# Mutating a minibinder against an Imm1 family immunity protein

The target, an Imm1 family immunity protein from Pseudonocardiaceae (possibly one domain of it): MSISGSVPISGHEQGGQSLTLDTVADVDQLVALLSEPTTHTATLETSRAAIDAHVQDGRGYLLYSGDEVFGYSIGDETSPAVESEVGFPAGAGLPIEQFRKALVEFVATEGRLPTSVPWRDAADLPAQP

The starting design, a 63-residue minibinder: EEDALLLVAYYLILVYGYEYDYHLRNMQIGRRYINIYLYSDNGDEEIFVIKRIRDEIYVKELR

Predicted starting complex, target first:
Amino acid sequence: MSISGSVPISGHEQGGQSLTLDTVADVDQLVALLSEPTTHTATLETSRAAIDAHVQDGRGYLLYSGDEVFGYSIGDETSPAVESEVGFPAGAGLPIEQFRKALVEFVATEGRLPTSVPWRDAADLPAQP
Amino acid sequence: EEDALLLVAYYLILVYGYEYDYHLRNMQIGRRYINIYLYSDNGDEEIFVIKRIRDEIYVKELR
Repeated sequence: MSISGSVPISGHEQGGQSLTLDTVADVDQLVALLSEPTTHTATLETSRAAIDAHVQDGRGYLLYSGDEVFGYSIGDETSPAVESEVGFPAGAGLPIEQFRKALVEFVATEGRLPTSVPWRDAADLPAQP
Repeated sequence: EEDALLLVAYYLILVYGYEYDYHLRNMQIGRRYINIYLYSDNGDEEIFVIKRIRDEIYVKELR
């Protein structure tokens, strides 16, 4: 079963792009798209969960939203917060290869929490950006 | 049945159209989210992501 989603893209004729992911090649294409400076945060979802995926300055940022887990990726402690109101906190930025691996796992498991990266519970974060 | 995500989406579209002269460019609807793409005649863009998490609805404004 394929994973569906969408991503906003600044200046895009339709505002953004619809996504359908089934294979590793589809994830690779998404990572390339997210690496473009006009591409914002993609949301991928299954019946089980959603994941928000964003690339900035060569780092990948993840927010997982499931019934049991609501969390941000834990990455390089020097990674900056993503400035959009999407709200990726400082320290959430992963190396691109780890970001890619997590997305592959999310797709392959049809929406289970990727085990290839560490997670911080978003409910434990301060209410402030 | 009416989805609460859609009700919030239409509310935002109406408010931004009435208050700020924004127009709906596109809307992408998923199971747990809705992306709303608005634009003004002067080229400003507003993007909202509406999400359902654990029976709660969250609204995020992108840039």

The site spanned target strands carrying Ser6, Pro8, Thr43, Glu45, Asp52 and Phe70, along with nearby loops, including the glycine-rich stretch from Ser10 to Gly15. The binder faced it with a sheet and its connecting loops.

Every structure and effect on binding described here came from a prediction model and is at best a reasonable guess, as nothing was measured. Each design was built on the best one so far, called the reference, and compared with it.

## The third strand and the loop after it

Arg54 to Lys, in a binder loop, made no real difference in the prediction. Both side chains lay against the target's Phe70, presumably because either offers a long hydrocarbon stem to an aromatic ring. The starting design remained the reference.

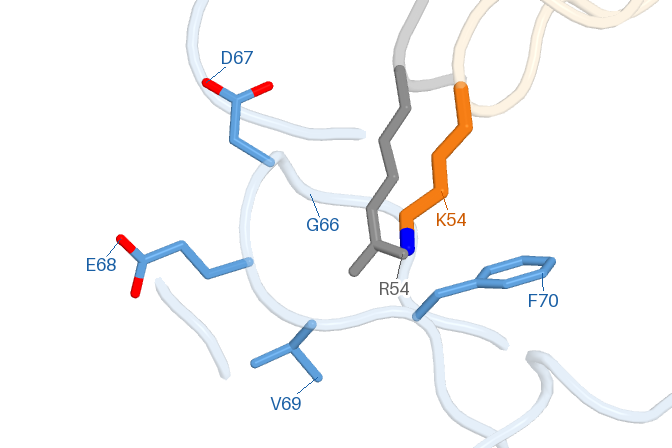
Arg54 to Lys near target Phe70, with the old side chain in gray, the new one in orange and target residues in blue. In every panel, a dashed line is a polar contact in that particular model; a bond that most other predictions lack is treated as absent in the text.

Glu45 to Gln, on the binder's third strand, was computed to be neutral and was not kept. The amide preserved the hydrogen bond to the backbone of target Gly11, so a negative charge seemed unnecessary. Binder Arg25 and Tyr39 also formed hydrogen bonds to that target loop, while Arg25 stopped packing on Gln14.

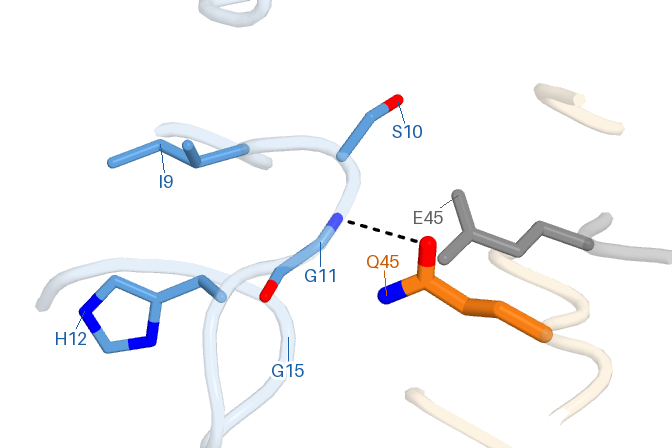
Binder Glu45 to Gln beside target Ser10, Gly11 and His12.

## The first strand and the loop at positions 31 and 32

Arg31 to Lys together with Glu45 to Gln came out level with the reference. Lys31 kept the backbone hydrogen bond to the target's Glu45 but lost the packing on Ser47. This time the binder's Gln45 only grazed Gly11, His12 and Gly15, suggesting that its hydrogen bond was dispensable.

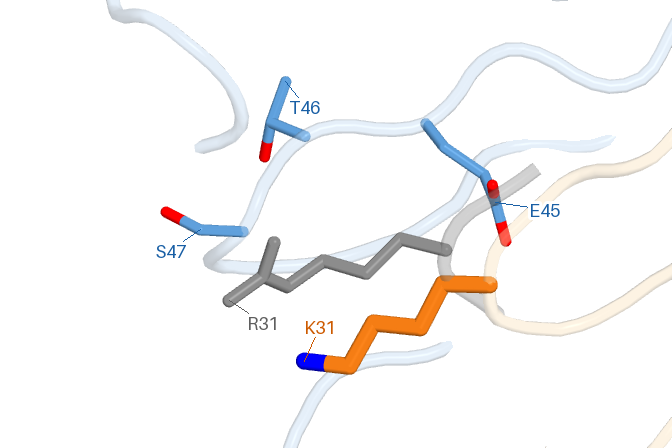
Arg31 to Lys near target Glu45, Thr46 and Ser47.

Arg31 to Asn alone also left the prediction essentially unchanged. Again the contact with target Ser47 disappeared and the bond to target Glu45 survived. That bond used the binder's backbone, which probably explains why a short, uncharged side chain served as well.

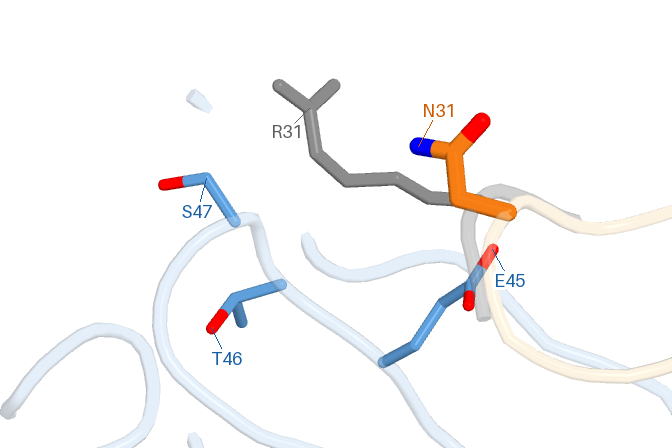
Arg31 to Asn near target Glu45, Thr46 and Ser47.

Gln28 to Met, on the first strand, paired with Arg31 to Lys, came out neither ahead nor behind. Glutamine had hydrogen-bonded to target Ser6 and Ser18. Methionine lost those bonds but spread across Ser6, Gln14, Gly16 and Gln17, perhaps an even trade. Lys31 behaved as before.

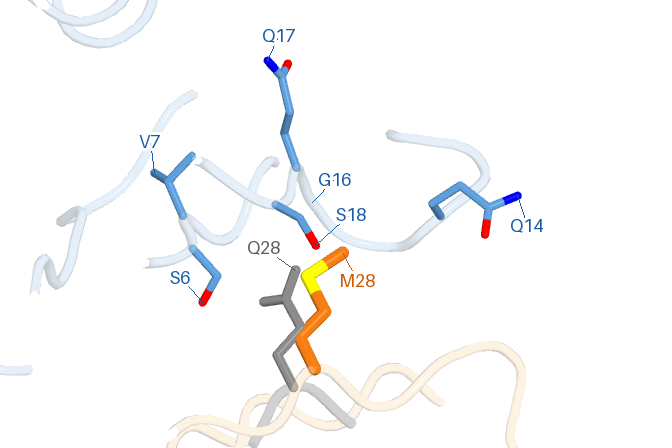
Gln28 to Met among target Ser6, Gln14, Gly16 and Gln17.

For Gln28 to Asn, the computed effect was negligible. The shorter amide still packed against target Ser6 and hydrogen-bonded to it, but no longer reached Ser18. Binder Tyr33 lost its own bond to Ser6.

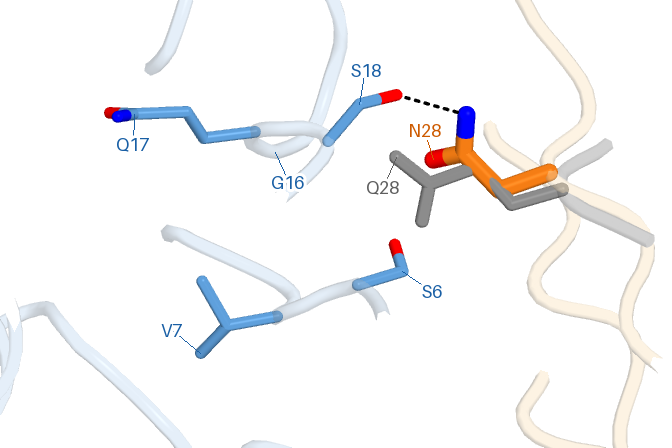
Gln28 to Asn near target Ser6 and Ser18.

Arg32 to Phe, in the loop, was predicted to be about even with the reference. Arginine had hydrogen-bonded to the target backbone at Thr46, Ser47 and Arg48 and rested on Ala49. Phenylalanine kept the backbone bond to target Glu45 and packed against Glu45 and Ala50, which may have offset the losses. Elsewhere, binder Lys60 met target Ser84.

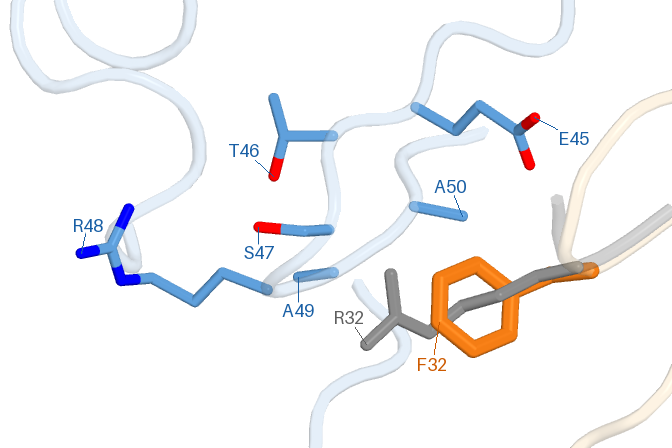
Arg32 to Phe beside the target segment from Glu45 to Ala50.

Gln28 to Leu was another computed tie. Leucine retained only the packing on target Ser6. Binder Tyr33 moved its hydrogen bond from Ser6 to the backbone of Gly5, and Arg32 let go of Thr46. Glutamine's hydrogen bonds apparently added little on their own. None of these mutations was carried forward.

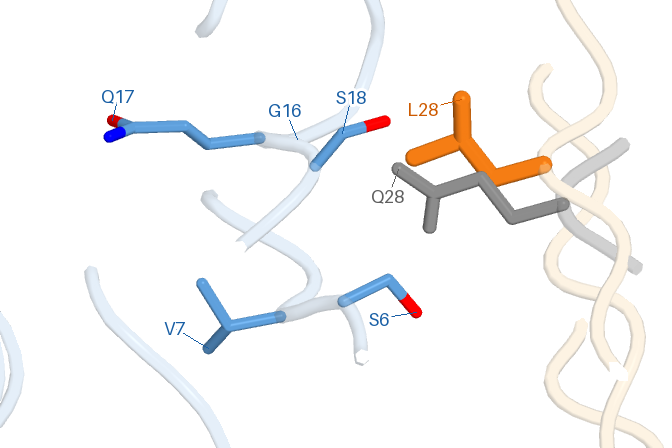
Gln28 to Leu near target Ser6, Gly16 and Ser18.

## Around target Glu85 and Asp52

Tyr58 to Ile, on the fourth strand, came out ahead in the prediction and became the reference. Tyrosine had made no steady target contact, and isoleucine merely brushed Glu85, so the contacts did not explain the gain. A beta-branched residue may simply have suited the strand.

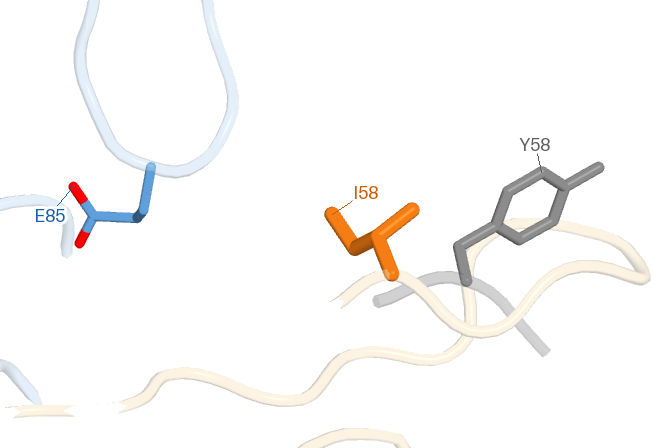
Tyr58 to Ile near target Glu85.

Asn26 to Leu combined with Leu62 to Phe was computed to be unfavorable. On the first strand, Leu26 could not replace asparagine's hydrogen bond to the backbone of target Gln14. Near the binder's C-terminus, Phe62 still met target His40 and Glu85 but lost leucine's contact with Pro8. Either loss could have mattered, and new contacts from binder Arg25 and Arg32 did not rescue the pair, which was dropped.

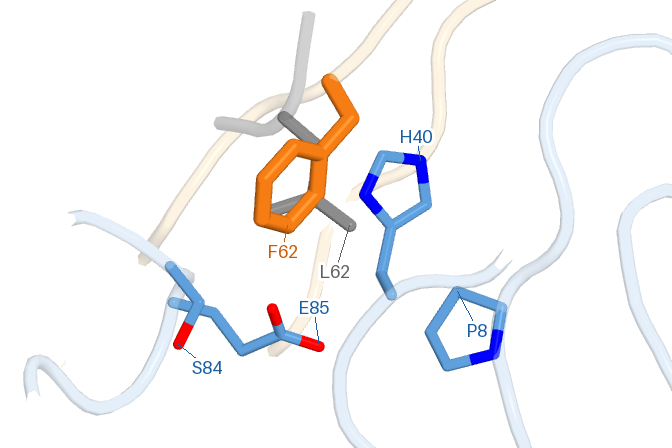
Leu62 to Phe near target Pro8, His40 and Glu85.

Lys51 to Tyr, on the third strand, fell behind in the prediction and was discarded. Lysine had formed a salt bridge with target Asp52, hydrogen-bonded to Thr43 and packed on Val86. Tyrosine only skimmed Asp52, Leu63 and Ser65, and the binder shifted on the target. Binder Arg32 found a salt bridge with Asp67, but Gln28, Arg32 and Tyr33 all lost packing. The lysine's charge and reach probably helped hold the pose.

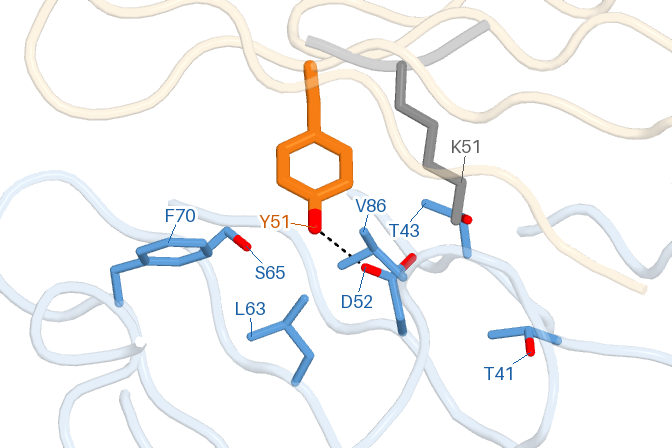
Lys51 to Tyr among target Thr43, Asp52, Ser65 and Val86.

## Facing target Ala49 and Ser6

Arg32 to Trp was predicted to be unfavorable, so arginine stayed. In this reference it had hydrogen-bonded to the backbone of target Thr46 and Ala49 and packed on Ala49. Tryptophan kept the backbone bond to target Glu45 but packed only on Ala50, while binder Arg31 and Tyr33 lost contact with Ser47 and Gly5, respectively. Since phenylalanine had been tolerated earlier, the larger ring's fit was a likelier problem than the missing charge.

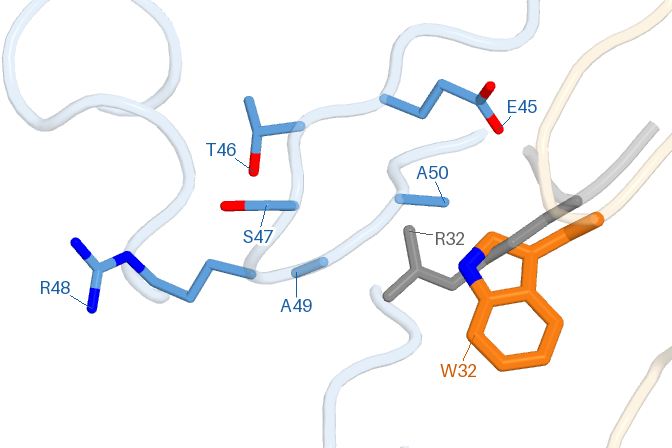
Arg32 to Trp beside target Glu45, Thr46, Ala49 and Ala50.

Gln28 to His came out far ahead in the prediction and became the reference. Glutamine had packed on target Ser6 and hydrogen-bonded to Ser18. Histidine hydrogen-bonded to Ser6 and lay across Ser6, Gly16, Gln17 and Ser18. Binder Arg32 and Tyr33 also gained hydrogen bonds to the backbone of target Ser65 and Gly5, and Asn35 settled against Pro8.

Glycine leaves the backbone exposed, which suits a flat ring. On the earlier reference, methionine had offered broad packing without a hydrogen bond, asparagine a bond with little packing, and leucine neither. Histidine plausibly gained by supplying both.

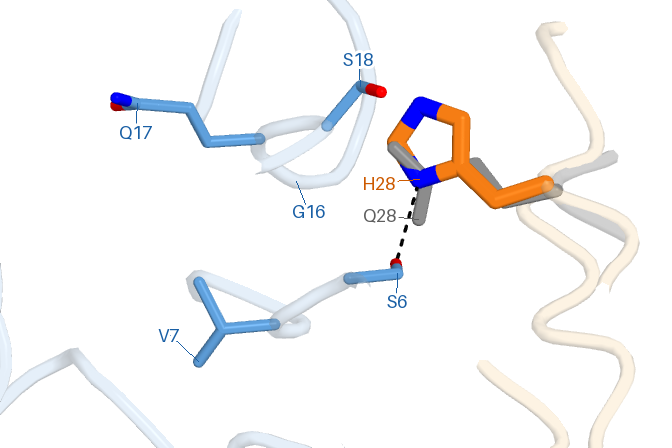
Gln28 to His against target Ser6, Gly16, Gln17 and Ser18.

## Outside the contact surface

Ile36 to Val, on the second strand, had no appreciable computed effect and was not kept. Neither residue made steady contact with the target, and the mutation preserved a hydrophobic, beta-branched side chain.

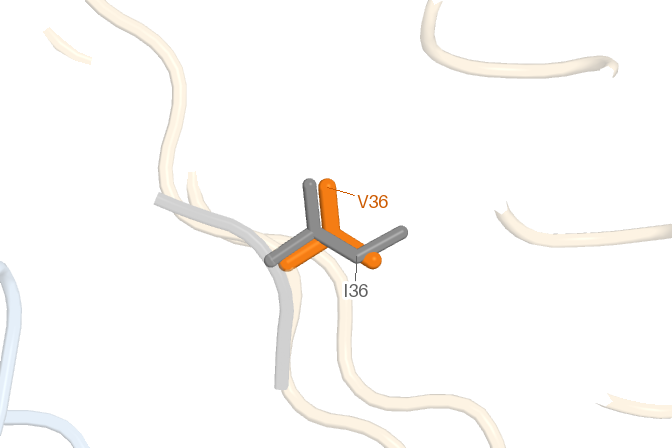
Ile36 to Val, with no target residue close enough to be drawn.

Glu1 to Ser at the N-terminus, with Tyr18 to Glu in the helix, was computed to be favorable, and both entered the reference. Neither position touched the target steadily before or after, so the contacts gave no explanation. The effect may have come through the binder's own fold, and could not be assigned to either mutation.

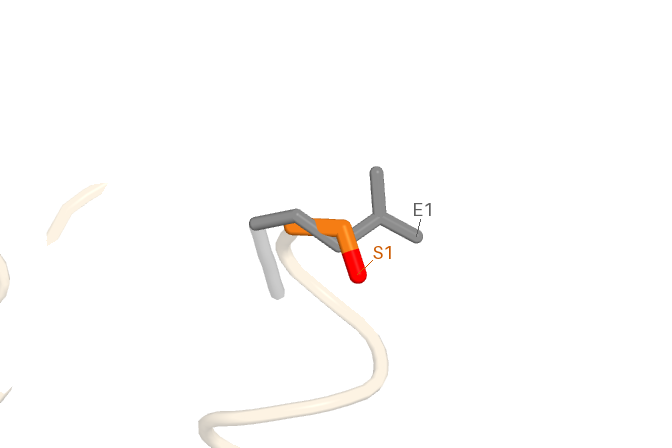
Glu1 to Ser, with no target residue close enough to be drawn.

## Along target Pro8 and Phe70

Asn35 to Asp, on the second strand, came out behind in the prediction and was not adopted. Aspartate kept the hydrogen bond to target Ser6 and the packing on Pro8, but binder Tyr37 lost its bond to Ser6. A carboxylate is costly to bury and, unlike an amide, normally cannot donate a hydrogen bond, so it may have upset the network around that serine.

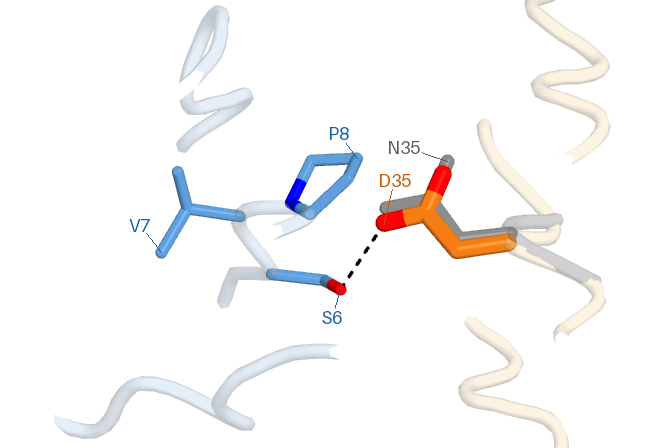
Asn35 to Asp beside target Ser6, Val7 and Pro8.

Asn35 to Asp together with Ile53 to Arg, on the third strand, was computed to be strongly unfavorable, and the reference stood. Asp35 again met target Ser6 and Pro8. Arg53 kept isoleucine's contact with Phe70, added packing on Val86, and hydrogen-bonded to Tyr72 and the Val86 backbone, while binder His28 lost contact with Gly16. The pair fared worse than Asp35 alone, suggesting that arginine added a penalty despite its extra contacts, perhaps by placing charge in a hydrophobic patch.

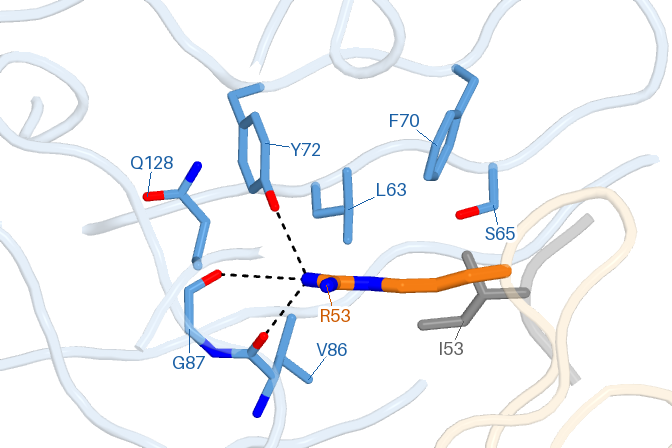
Ile53 to Arg among target Phe70, Tyr72 and Val86.

## The whole interface

The best design carried Glu1 to Ser, Tyr18 to Glu, Gln28 to His and Tyr58 to Ile. It came out far ahead of the start in the prediction, with a confidently modelled interface.

Its sequence: SEDALLLVAYYLILVYGEEYDYHLRNMHIGRRYINIYLYSDNGDEEIFVIKRIRDEIIVKELR

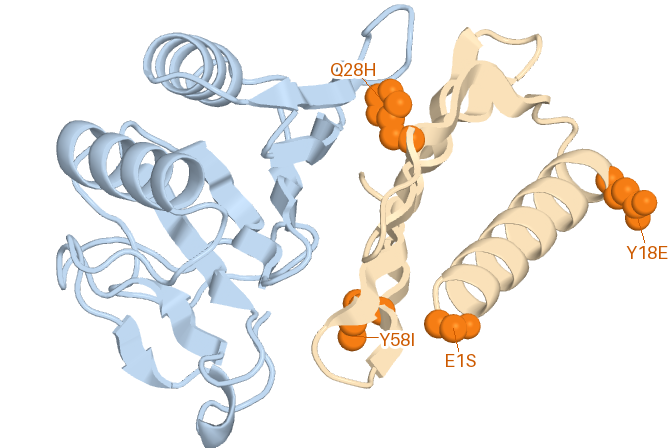
The final complex, with the target in pale blue, the binder in pale orange and the side chains that differ from the start as orange spheres.

The predictions favored a binder that covered target Ser6 and Pro8 with uncharged side chains able both to pack and to hydrogen-bond. Histidine at binder position 28 was the clearest case, joined by the neutral amide of Asn35 and by Tyr33 and Tyr37, which were never varied. Further along, they favored a long, positive Lys51 facing target Asp52 and a hydrophobic Ile53 against Phe70. Binder positions 31, 45 and 54 accepted the substitutes tried, and position 32 took arginine or phenylalanine. Ile58 and the Ser1 and Glu18 pair were favored with little or no target contact.

The predictions argued against aspartate at 35, especially with arginine at 53, against tyrosine at 51 and tryptophan at 32, and against combining Leu26 with Phe62.